The target is YhbY, a ribosome assembly RNA-binding protein from Eubacteriales, and the sequence shown may be one domain of it. The binder is a nanobody, a single antibody domain that reaches its target mainly through three loops, CDR1, CDR2 and CDR3. Structures and outcomes alike are computed, not measured: each verdict on binding derives from a model's estimate of the interface.

Target sequence: MINGKQRAMLRKMGNRLDPTIQIGKGGINENVINEARRELFDKELVKISVLRNVPESTKQISDEIARQTGAEVVQVIGRKFVLYKRNEEEPIIML

Starting nanobody: QVQLQESGGGLVQPGGSLRLSCAASGTFFAIIVMGWYRQAPGKERELVASITAAGKTKYAESVEGRFTISRDNVKNTLYLQMNSLKPEDTAMYYCRDKPYDSWGQGTQVTVSS

The two are predicted to dock like this:
């Protein structure tokens, strides 16, 4: 679990991220989870956007993807959220 | 916005040396992994060297012992010292901010007699 200071730093970093994964009508599927896992392993951070036609709340989606990937939710703003997962083999961000 | 600007490339003879620089702005440079990559014509982009915020380095086998990656966290600048250059080192060299997956424009290194 990241602490409050670490979360604050990750939020600052997240503000400058562009979304690289979109969740549409298909919702959370294996492709979305695999993409999130790959990006988290490679970069430790990913920003995901949720299209307006998705009925679930962004918070519900962020919590479920975090659960399935073992990531932590850094922030949820509007229809976007940022996940963080430490790469235990080769850490990329020094928190 | 993250901006990365490579410089220091050029034409050199085999056995020569070059020092590449990458000026970074808009990044969290002092706390992230930075890396140098290269792409020769007709080949895929490959990792040359990476360096962690704490200074731990990794090198491609083909350049180990000849190249040295370093960083200046005060100037937000990444360096690559390239010694004993070979024709096979000819490529466009890029620096990379790994968390943002950001790349510079590249600087050309050409090793030929």
């Amino acid at each position: 679990m990241i602490n409050g200071k670490q979360r604050a730093m990750l939020r600052k970093m997240g503000n400058r991220l562009d979304p690289t994964i979109q969740i549409g009508k298909g919702g959370i599927n294996e492709n979305v989870i695999n993409e999130a896992r790959r990006e988290l392993f490679d970069k430790e951070l990913v920003k995901i956007s949720v299209l307006r036609n998705v009925p679930e709340s962004t918070k519900q989606i962020s919590d479920e993807i975090a659960r399935q990937t073992g990531a932590e939710v850094v922030q949820v703003i509007g229809r976007k959220f940022v996940l963080y997962k430490r790469n235990e083999e080769e850490p990329i961000i020094m928190l | 916005q993250v901006q990365l600007q490579e410089s220091g490339g050029g034409l050199v003879q085999p056995g020569g040396s070059l020092r590449l620089s990458c000026a970074a702005s808009g990044t969290f440079f002092a706390i992230i992994v930075m890396g140098w990559y290269r792409q020769a014509p007709g080949k895929e982009r490959e990792l040359v060297a990476s360096i962690t915020a704490a200074g731990k380095t990794k090198y491609a086998e083909s350049v180990e012992g000849r190249f040295t990656i370093s960083r200046d966290n005060v100037k937000n600048t990444l360096y690559l010292q390239m010694n004993s250059l070979k024709p096979e080192d000819t490529a466009m060299y890029y620096c990379r901010d790994k968390p943002y997956d950001s790349w510079g424009q590249g600087t050309q290194v050409t090793v030929s007699s």

Residues are numbered sequentially along each chain, not by an antibody scheme. The target site combines a helical face (M9, K12, M13, R16, with L17 just beyond), a second helical patch (D42, K43), strand residue L45, and a loop running from E90 to M94. It is largely nonpolar, through its methionines, leucines and isoleucines, but charges are scattered across it: K12, R16 and K43 are positive, D42 and E90 negative.

In the starting model, the binder's F28 covers M9, K12, M13 and R16, while its Y100 lies against M13, R16 and L17. Binder I31 and V33 pair backbone to backbone with target M94 and I92. Binder K58 forms a salt bridge with E90, and binder R96 and K98 both do so with D42. The starting design is the first reference; a mutated design replaces it only when predicted to bind better.

Trial 1 makes the mutation K98Y in CDR3, exchanging a flexible positive chain for an aromatic ring. Does the ring serve better here?

Prediction: K98Y is expected to enhance affinity, and it becomes the reference. K98 lies against target D42 and I92 and has a salt bridge with D42. Y98 gives up D42 and keeps I92. A likely reason is that an aromatic ring suits nonpolar I92 better than a charged chain does.

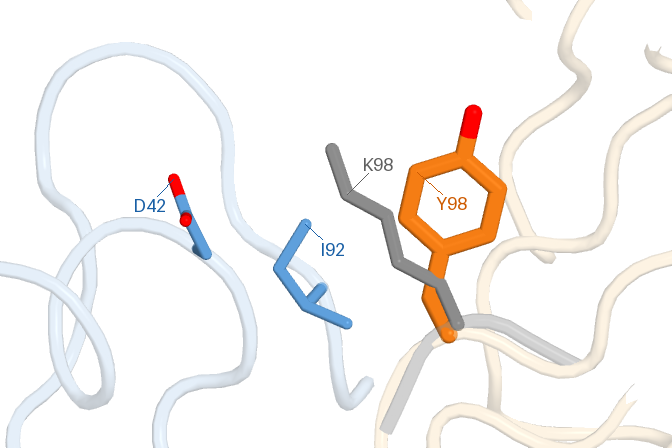
K98Y in close-up, with the old side chain gray, the new one orange, and target residues D42 and I92 blue. Only one of the repeated predictions is pictured each time, with dashes for its possible hydrogen bonds; the text counts only contacts that most of the models share.

Trial 2 applies Y98R/D101Q, both in CDR3. One mutation restores a positive charge at 98; the other turns an acid into its neutral, slightly longer relative. Is the pair an improvement?

Prediction: the pair is predicted to diminish binding, so the reference stays. R98 still packs against I92 and adds a salt bridge and a hydrogen bond to D42's backbone. Q101 keeps D101's contact with K43 and gains a hydrogen bond to D42. More contacts, then, but a weaker prediction. The contacts don't explain this, and the two mutations can't be separated.

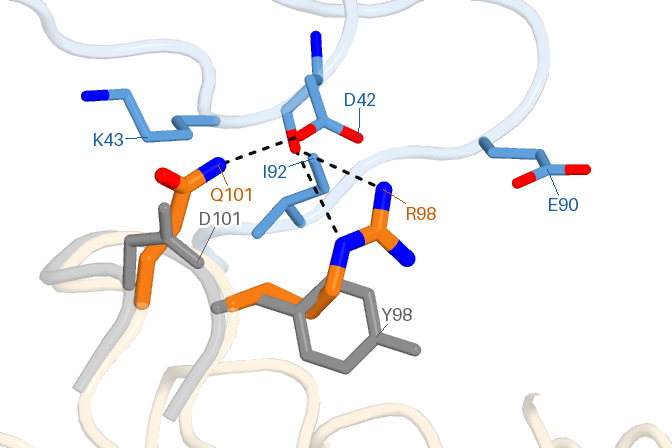
Y98R/D101Q in close-up, with target residues D42, K43, E90 and I92.

Trial 3 tests G26P in CDR1, replacing the most flexible residue with the most rigid. Does the loop tolerate it?

Prediction: almost no change in affinity is expected, and the reference is kept. G26 makes a hydrogen bond to target R16 through its own backbone; P26 has no lasting contact. Elsewhere, binder Q1 gains a hydrogen bond to target D18, which may offset the loss.

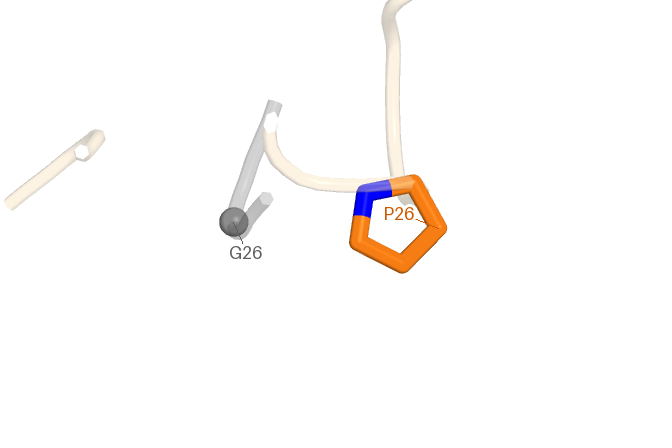
G26P in close-up, the old binder laid onto the new pose, with no target residue near enough to be drawn.

Trial 4 combines Y100A/D101N in CDR3. The first cuts a large aromatic side chain down to a methyl group; the second removes a negative charge. What becomes of binding?

Prediction: the predicted effect is negative, and the reference is unchanged. Y100 packs against M13, R16 and L17 and hydrogen-bonds to M13's backbone, whereas A100 only grazes L17. N101 stays against K43 as D101 did. The lost bulk at 100 probably matters, though the paired design can't prove it.

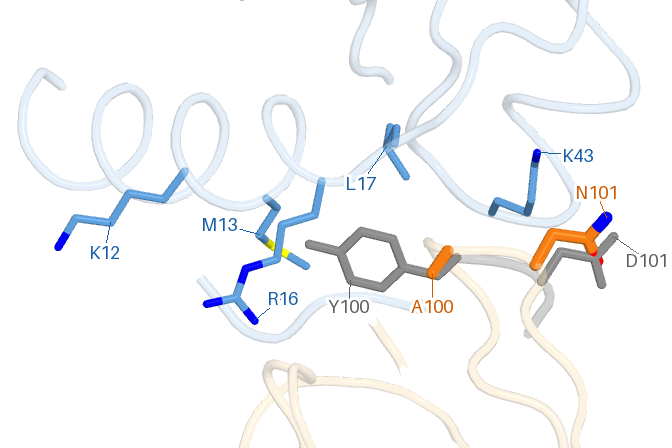
Y100A/D101N in close-up, with target residues K12, M13, R16, L17 and K43.

Trial 5 introduces T27Y in CDR1, a small polar residue giving way to a large aromatic one. Does the extra surface help?

Prediction: T27Y is expected to reduce affinity and isn't adopted. T27 makes only slight contact with target R16, while Y27 packs fully against it. The added contact points the other way from the result, so the contacts leave this one unexplained.

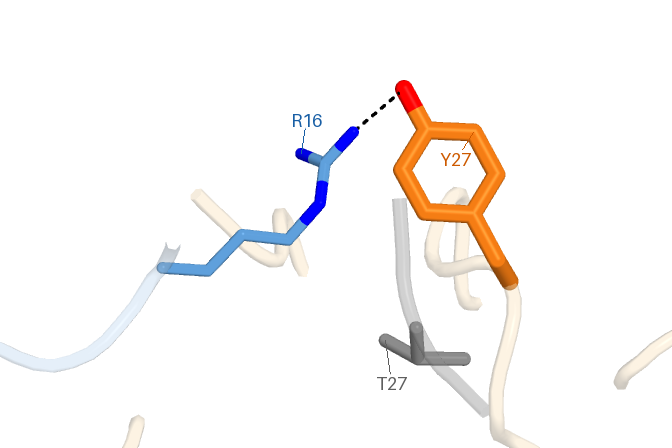
T27Y in close-up, the old binder laid onto the new pose, with target residue R16.

Trial 6 makes R96D/D101T in CDR3, reversing the charge at 96 and removing the one at 101. Can the interface absorb both?

Prediction: binding is predicted to diminish greatly, and the reference holds. In the reference, R96 lightly touches K43 and D101 packs against it. For the double mutant the model settles on no dependable arrangement, so its new contacts can't be read. One plausible factor is that D96 places a negative charge in the neighborhood of acidic D42, R96's partner in the starting model.

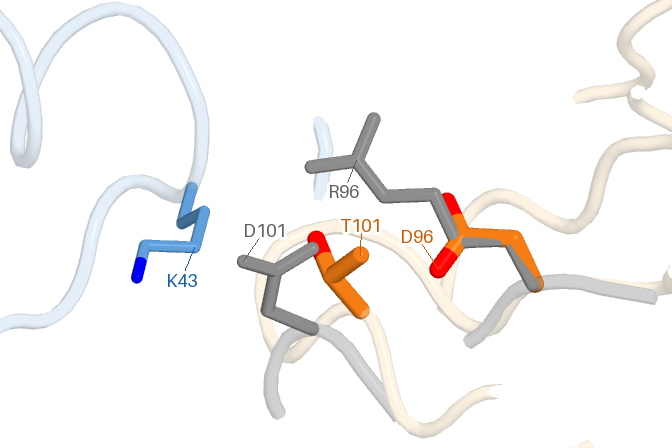
R96D/D101T in close-up, the variant laid onto the earlier design's pose, with target residue K43.

Trial 7 applies G26S/V33T in CDR1. Both mutations add a small hydroxyl group, and at 33 the side chain stays about the same size. Does the added polarity pay?

Prediction: the pair is expected to enhance affinity by a large margin, and it becomes the reference. S26 loses G26's backbone hydrogen bond to R16. T33 keeps V33's packing and backbone pairing with I92, and its side chain adds a hydrogen bond to I92's backbone. That extra bond, gained without added bulk, is a likely contributor, but the mutations weren't tried apart.

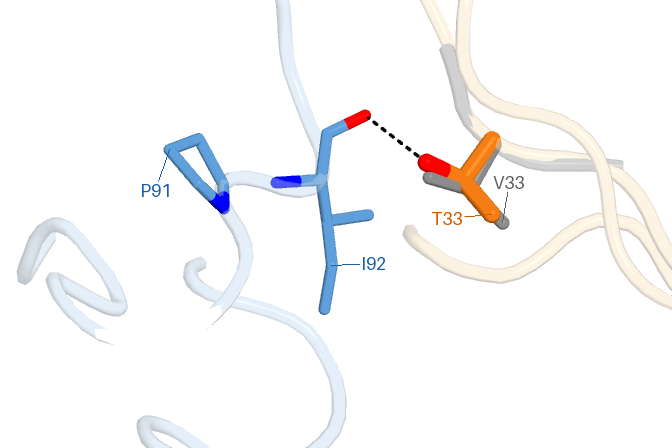
V33T in close-up, with target residues P91 and I92.

Trial 8 tries Y100F/D101Q in CDR3. The first removes only a hydroxyl group from the ring; the second again swaps the acid for a neutral amide. Is anything gained?

Prediction: the predicted effect is positive, and this design is the new reference. F100 keeps the packing on M13, R16 and L17 but loses Y100's hydrogen bond to M13's backbone. Q101 touches D42 and K43 only lightly. Elsewhere, binder S26 gains a hydrogen bond to R16, and binder D97 a salt bridge with it. These new links to R16 may outweigh the lost bond; which mutation matters more is unclear.

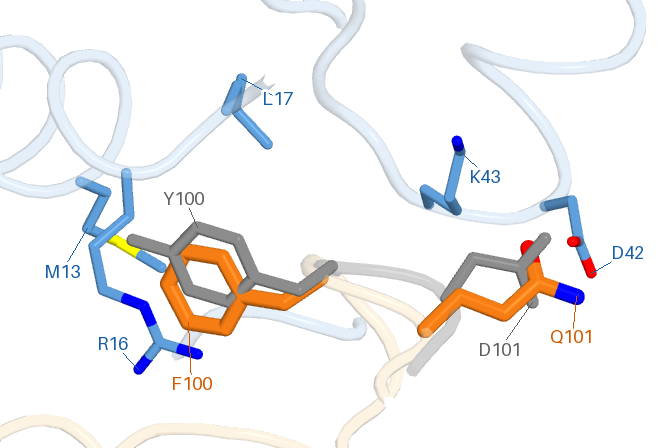
Y100F/D101Q in close-up, with target residues M13, R16, L17, D42 and K43.

Trial 9 makes F100D, putting a short, charged side chain where the aromatic ring was. Can an acid do the ring's work?

Prediction: F100D is predicted to diminish binding severely, and the reference remains. F100 packs on M13, R16 and L17; D100 merely brushes L17, and the salt bridge between binder R96 and target D42 disappears too. An acid is too small and too polar to replace a ring against M13 and L17, which probably accounts for much of the drop.

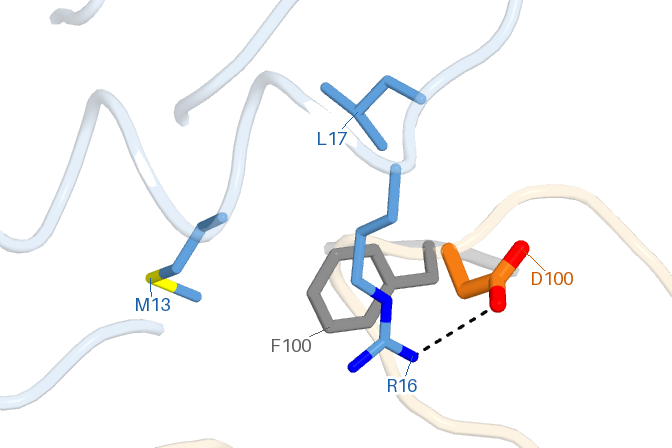
F100D in close-up, with target residues M13, R16 and L17.

Trial 10 pairs T33Y in CDR1 with P99V in CDR3: one side chain grows considerably, and a rigid proline becomes a branched aliphatic residue. How does the interface respond?

Prediction: a large reduction in affinity is expected, and the pair is dropped. Y33 gains contact with E90, including a hydrogen bond, but loses T33's side-chain bond to I92's backbone. V99 keeps M13 and I93 but not I92. I31, I32 and Q101 pick up packing, while S26 and D97 lose R16 and R96 loses D42. The bulkier Y33 may be shifting its surroundings, though P99V could share the blame.

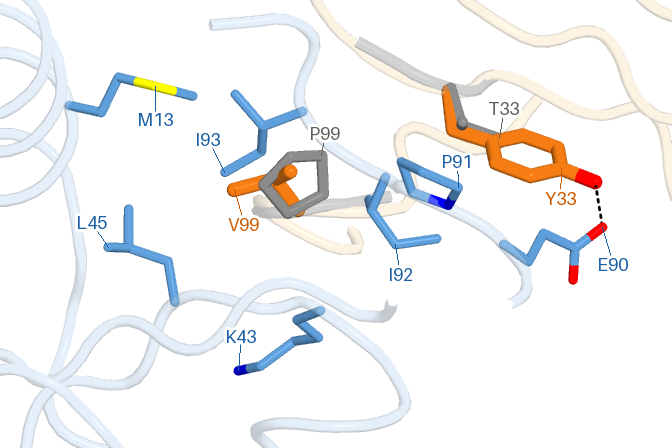
T33Y/P99V in close-up, with target residues M13, K43, L45, E90, P91, I92 and I93.

Trial 11 joins A53N in CDR2 with P99R in CDR3, so both positions become more polar and 99 gains a long charged chain. Does the site accept them?

Prediction: the predicted effect is strongly negative, leaving the reference in place. In the reference, A53 packs on M94, and P99 on M13, I92 and I93. The mutant has no trustworthy modelled pose, so neither replacement can be assigned contacts. Polar groups facing such nonpolar residues are a reasonable suspect.

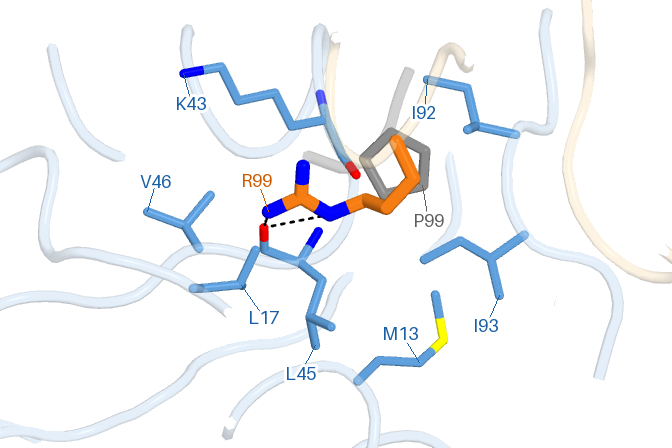
P99R in close-up, with target residues M13, L17, K43, L45, V46, I92 and I93.

Trial 12 tests I32V in CDR1 with K58F in CDR2. One trims a single carbon; the other trades a positive charge for an aromatic ring. Is the trade worthwhile?

Prediction: the pair is expected to reduce affinity and isn't carried forward. V32 keeps light contact with M13 and I92 but loses I93. F58 still packs on E90 without K58's salt bridge, although nearby K56 forms one instead. Q101 gains packing on K43, while S26 and D97 both let go of R16. Losing a positive charge beside acidic E90 may contribute.

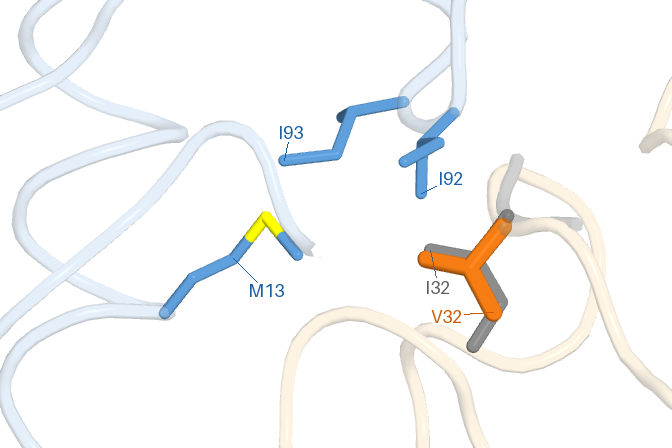
I32V in close-up, with target residues M13, I92 and I93.

Trial 13 makes D97N/F100Y in CDR3, neutralizing an acid and returning the hydroxyl to the ring. What follows?

Prediction: binding is predicted to fall sharply, and the reference stands. D97 has a salt bridge with R16; N97 has no steady contact. Y100 regains the hydrogen bond to M13's backbone and still packs on R16 and L17, but S26 loses its bond to R16. Neutral N97 cannot pair with R16's charge, a probable part of the cost.

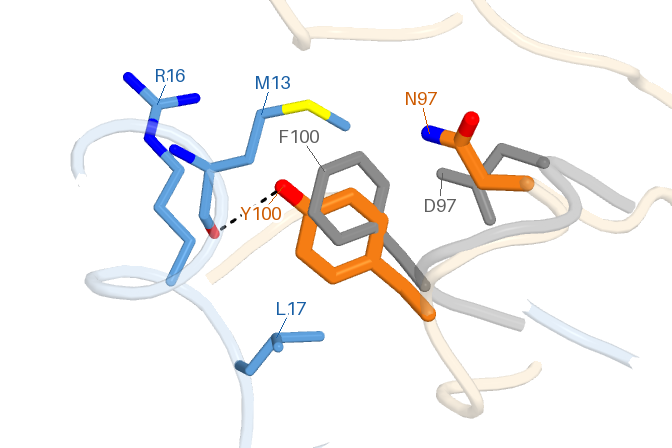
D97N/F100Y in close-up, with target residues M13, R16 and L17.

Trial 14 applies F100Y/Q101V, again restoring the hydroxyl, now beside a nonpolar residue at 101. Does this partner change the picture?

Prediction: a large loss of affinity is expected, so the reference is retained. Y100 keeps all of F100's packing and adds the bond to M13's backbone, and V101 packs on K43 where Q101 only skimmed D42 and K43. Yet S26 and D97 both lose R16. Those losses may outweigh the local gains, but the mutations are confounded.

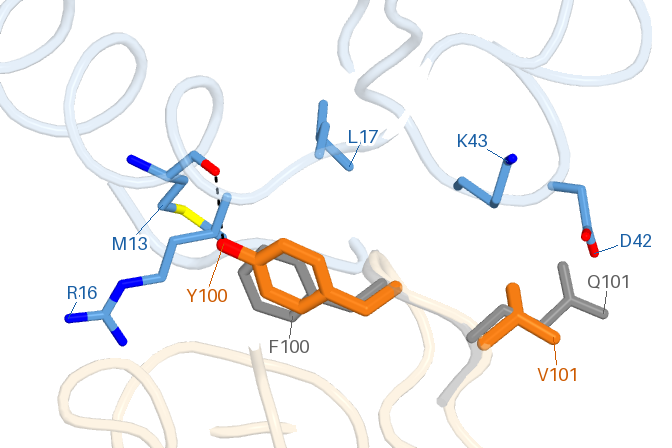
F100Y/Q101V in close-up, with target residues M13, R16, L17, D42 and K43.

Trial 15 makes F100Y alone, with Q101 left in place. What is the hydroxyl worth by itself?

Prediction: F100Y is predicted to diminish binding, and F100 stays in the reference. Packing on M13, R16 and L17 is unchanged, and Y100 adds the bond to M13's backbone. In exchange, S26 loses its hydrogen bond and D97 its salt bridge, both to R16. The hydroxyl's one bond seems not to repay the loss of those two.

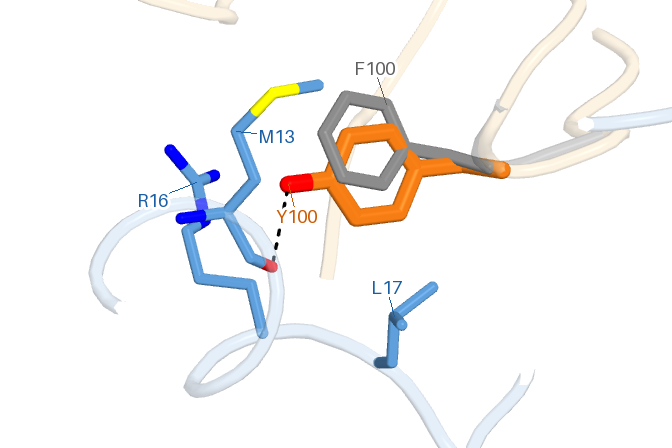
F100Y in close-up, with target residues M13, R16 and L17.

Trial 16 combines F28L in CDR1 with P99Y in CDR3: an aromatic ring becomes a smaller aliphatic chain, and a compact proline becomes a large ring. Does the nonpolar character carry it through?

Prediction: the predicted effect is strongly negative, and the reference is kept. F28 covers M9, K12, M13 and R16, and P99 packs on M13, I92 and I93. The model offers no reliable pose for the mutant, so the contacts can't show which change does the harm. Altered size at two packed positions is a plausible cause.

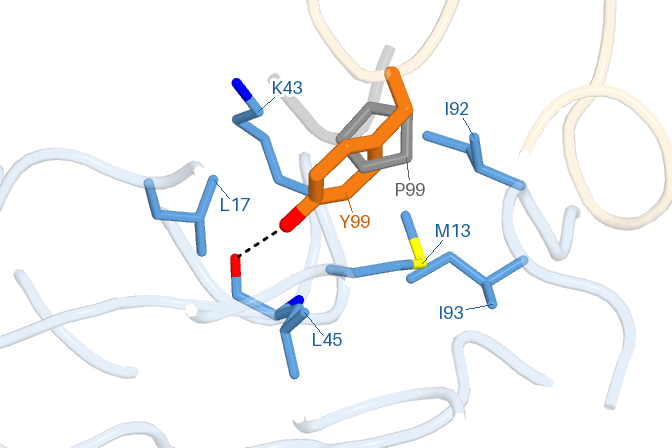
P99Y in close-up, with target residues M13, L17, K43, L45, I92 and I93.

The best design overall is the reference set in trial 8. It carries G26S, V33T, K98Y, Y100F and D101Q, and is predicted to bind far better than the starting design.

Final nanobody: QVQLQESGGGLVQPGGSLRLSCAASSTFFAIITMGWYRQAPGKERELVASITAAGKTKYAESVEGRFTISRDNVKNTLYLQMNSLKPEDTAMYYCRDYPFQSWGQGTQVTVSS

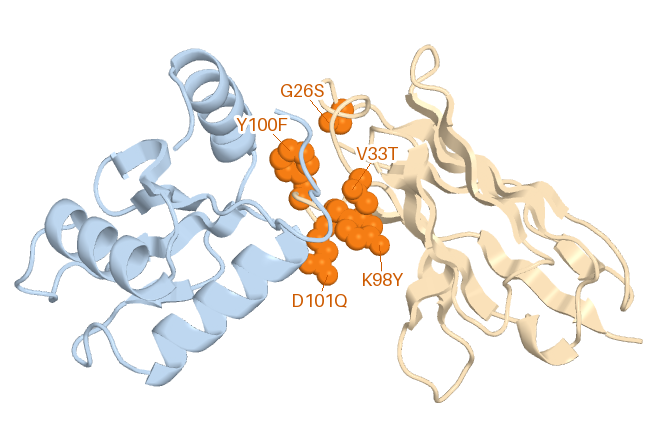
The whole final complex, target pale blue and binder pale orange, with side chains that differ from the start shown as orange spheres.

What does this target want from a binder? The predictions favor an aromatic, nonpolar side chain at 100, against M13, R16 and L17. Phenylalanine beats tyrosine when that change is made alone, aspartate is far worse, and alanine also loses, though in a pair. At 98, tyrosine against I92 is preferred to lysine; arginine fares worse too, but alongside D101Q.

At 33, a small residue that can hydrogen-bond to I92's backbone looks best. Threonine arrives in a strongly favored pair, and bulky tyrosine in a strongly disfavored one. Position 26 seems more forgiving, since proline there changes little, and 27 is better left as threonine than made tyrosine.

Charge should match its partner: positive at 96 near D42, positive at 58 near E90, negative at 97 near R16. Each mutation that removes one of these charges loses, but always with a companion mutation, so these lessons are tentative. The same caution covers P99, where valine, arginine and tyrosine all fail in pairs, and F28 and A53, each changed once in a failing pair. Keeping all three is the safer choice. Glutamine at 101 belongs to the best design, yet its own effect is never isolated.

What to avoid is a charged or undersized residue at 100, and trusting a new contact for its own sake: several mutations here gain one and are still predicted to bind less well.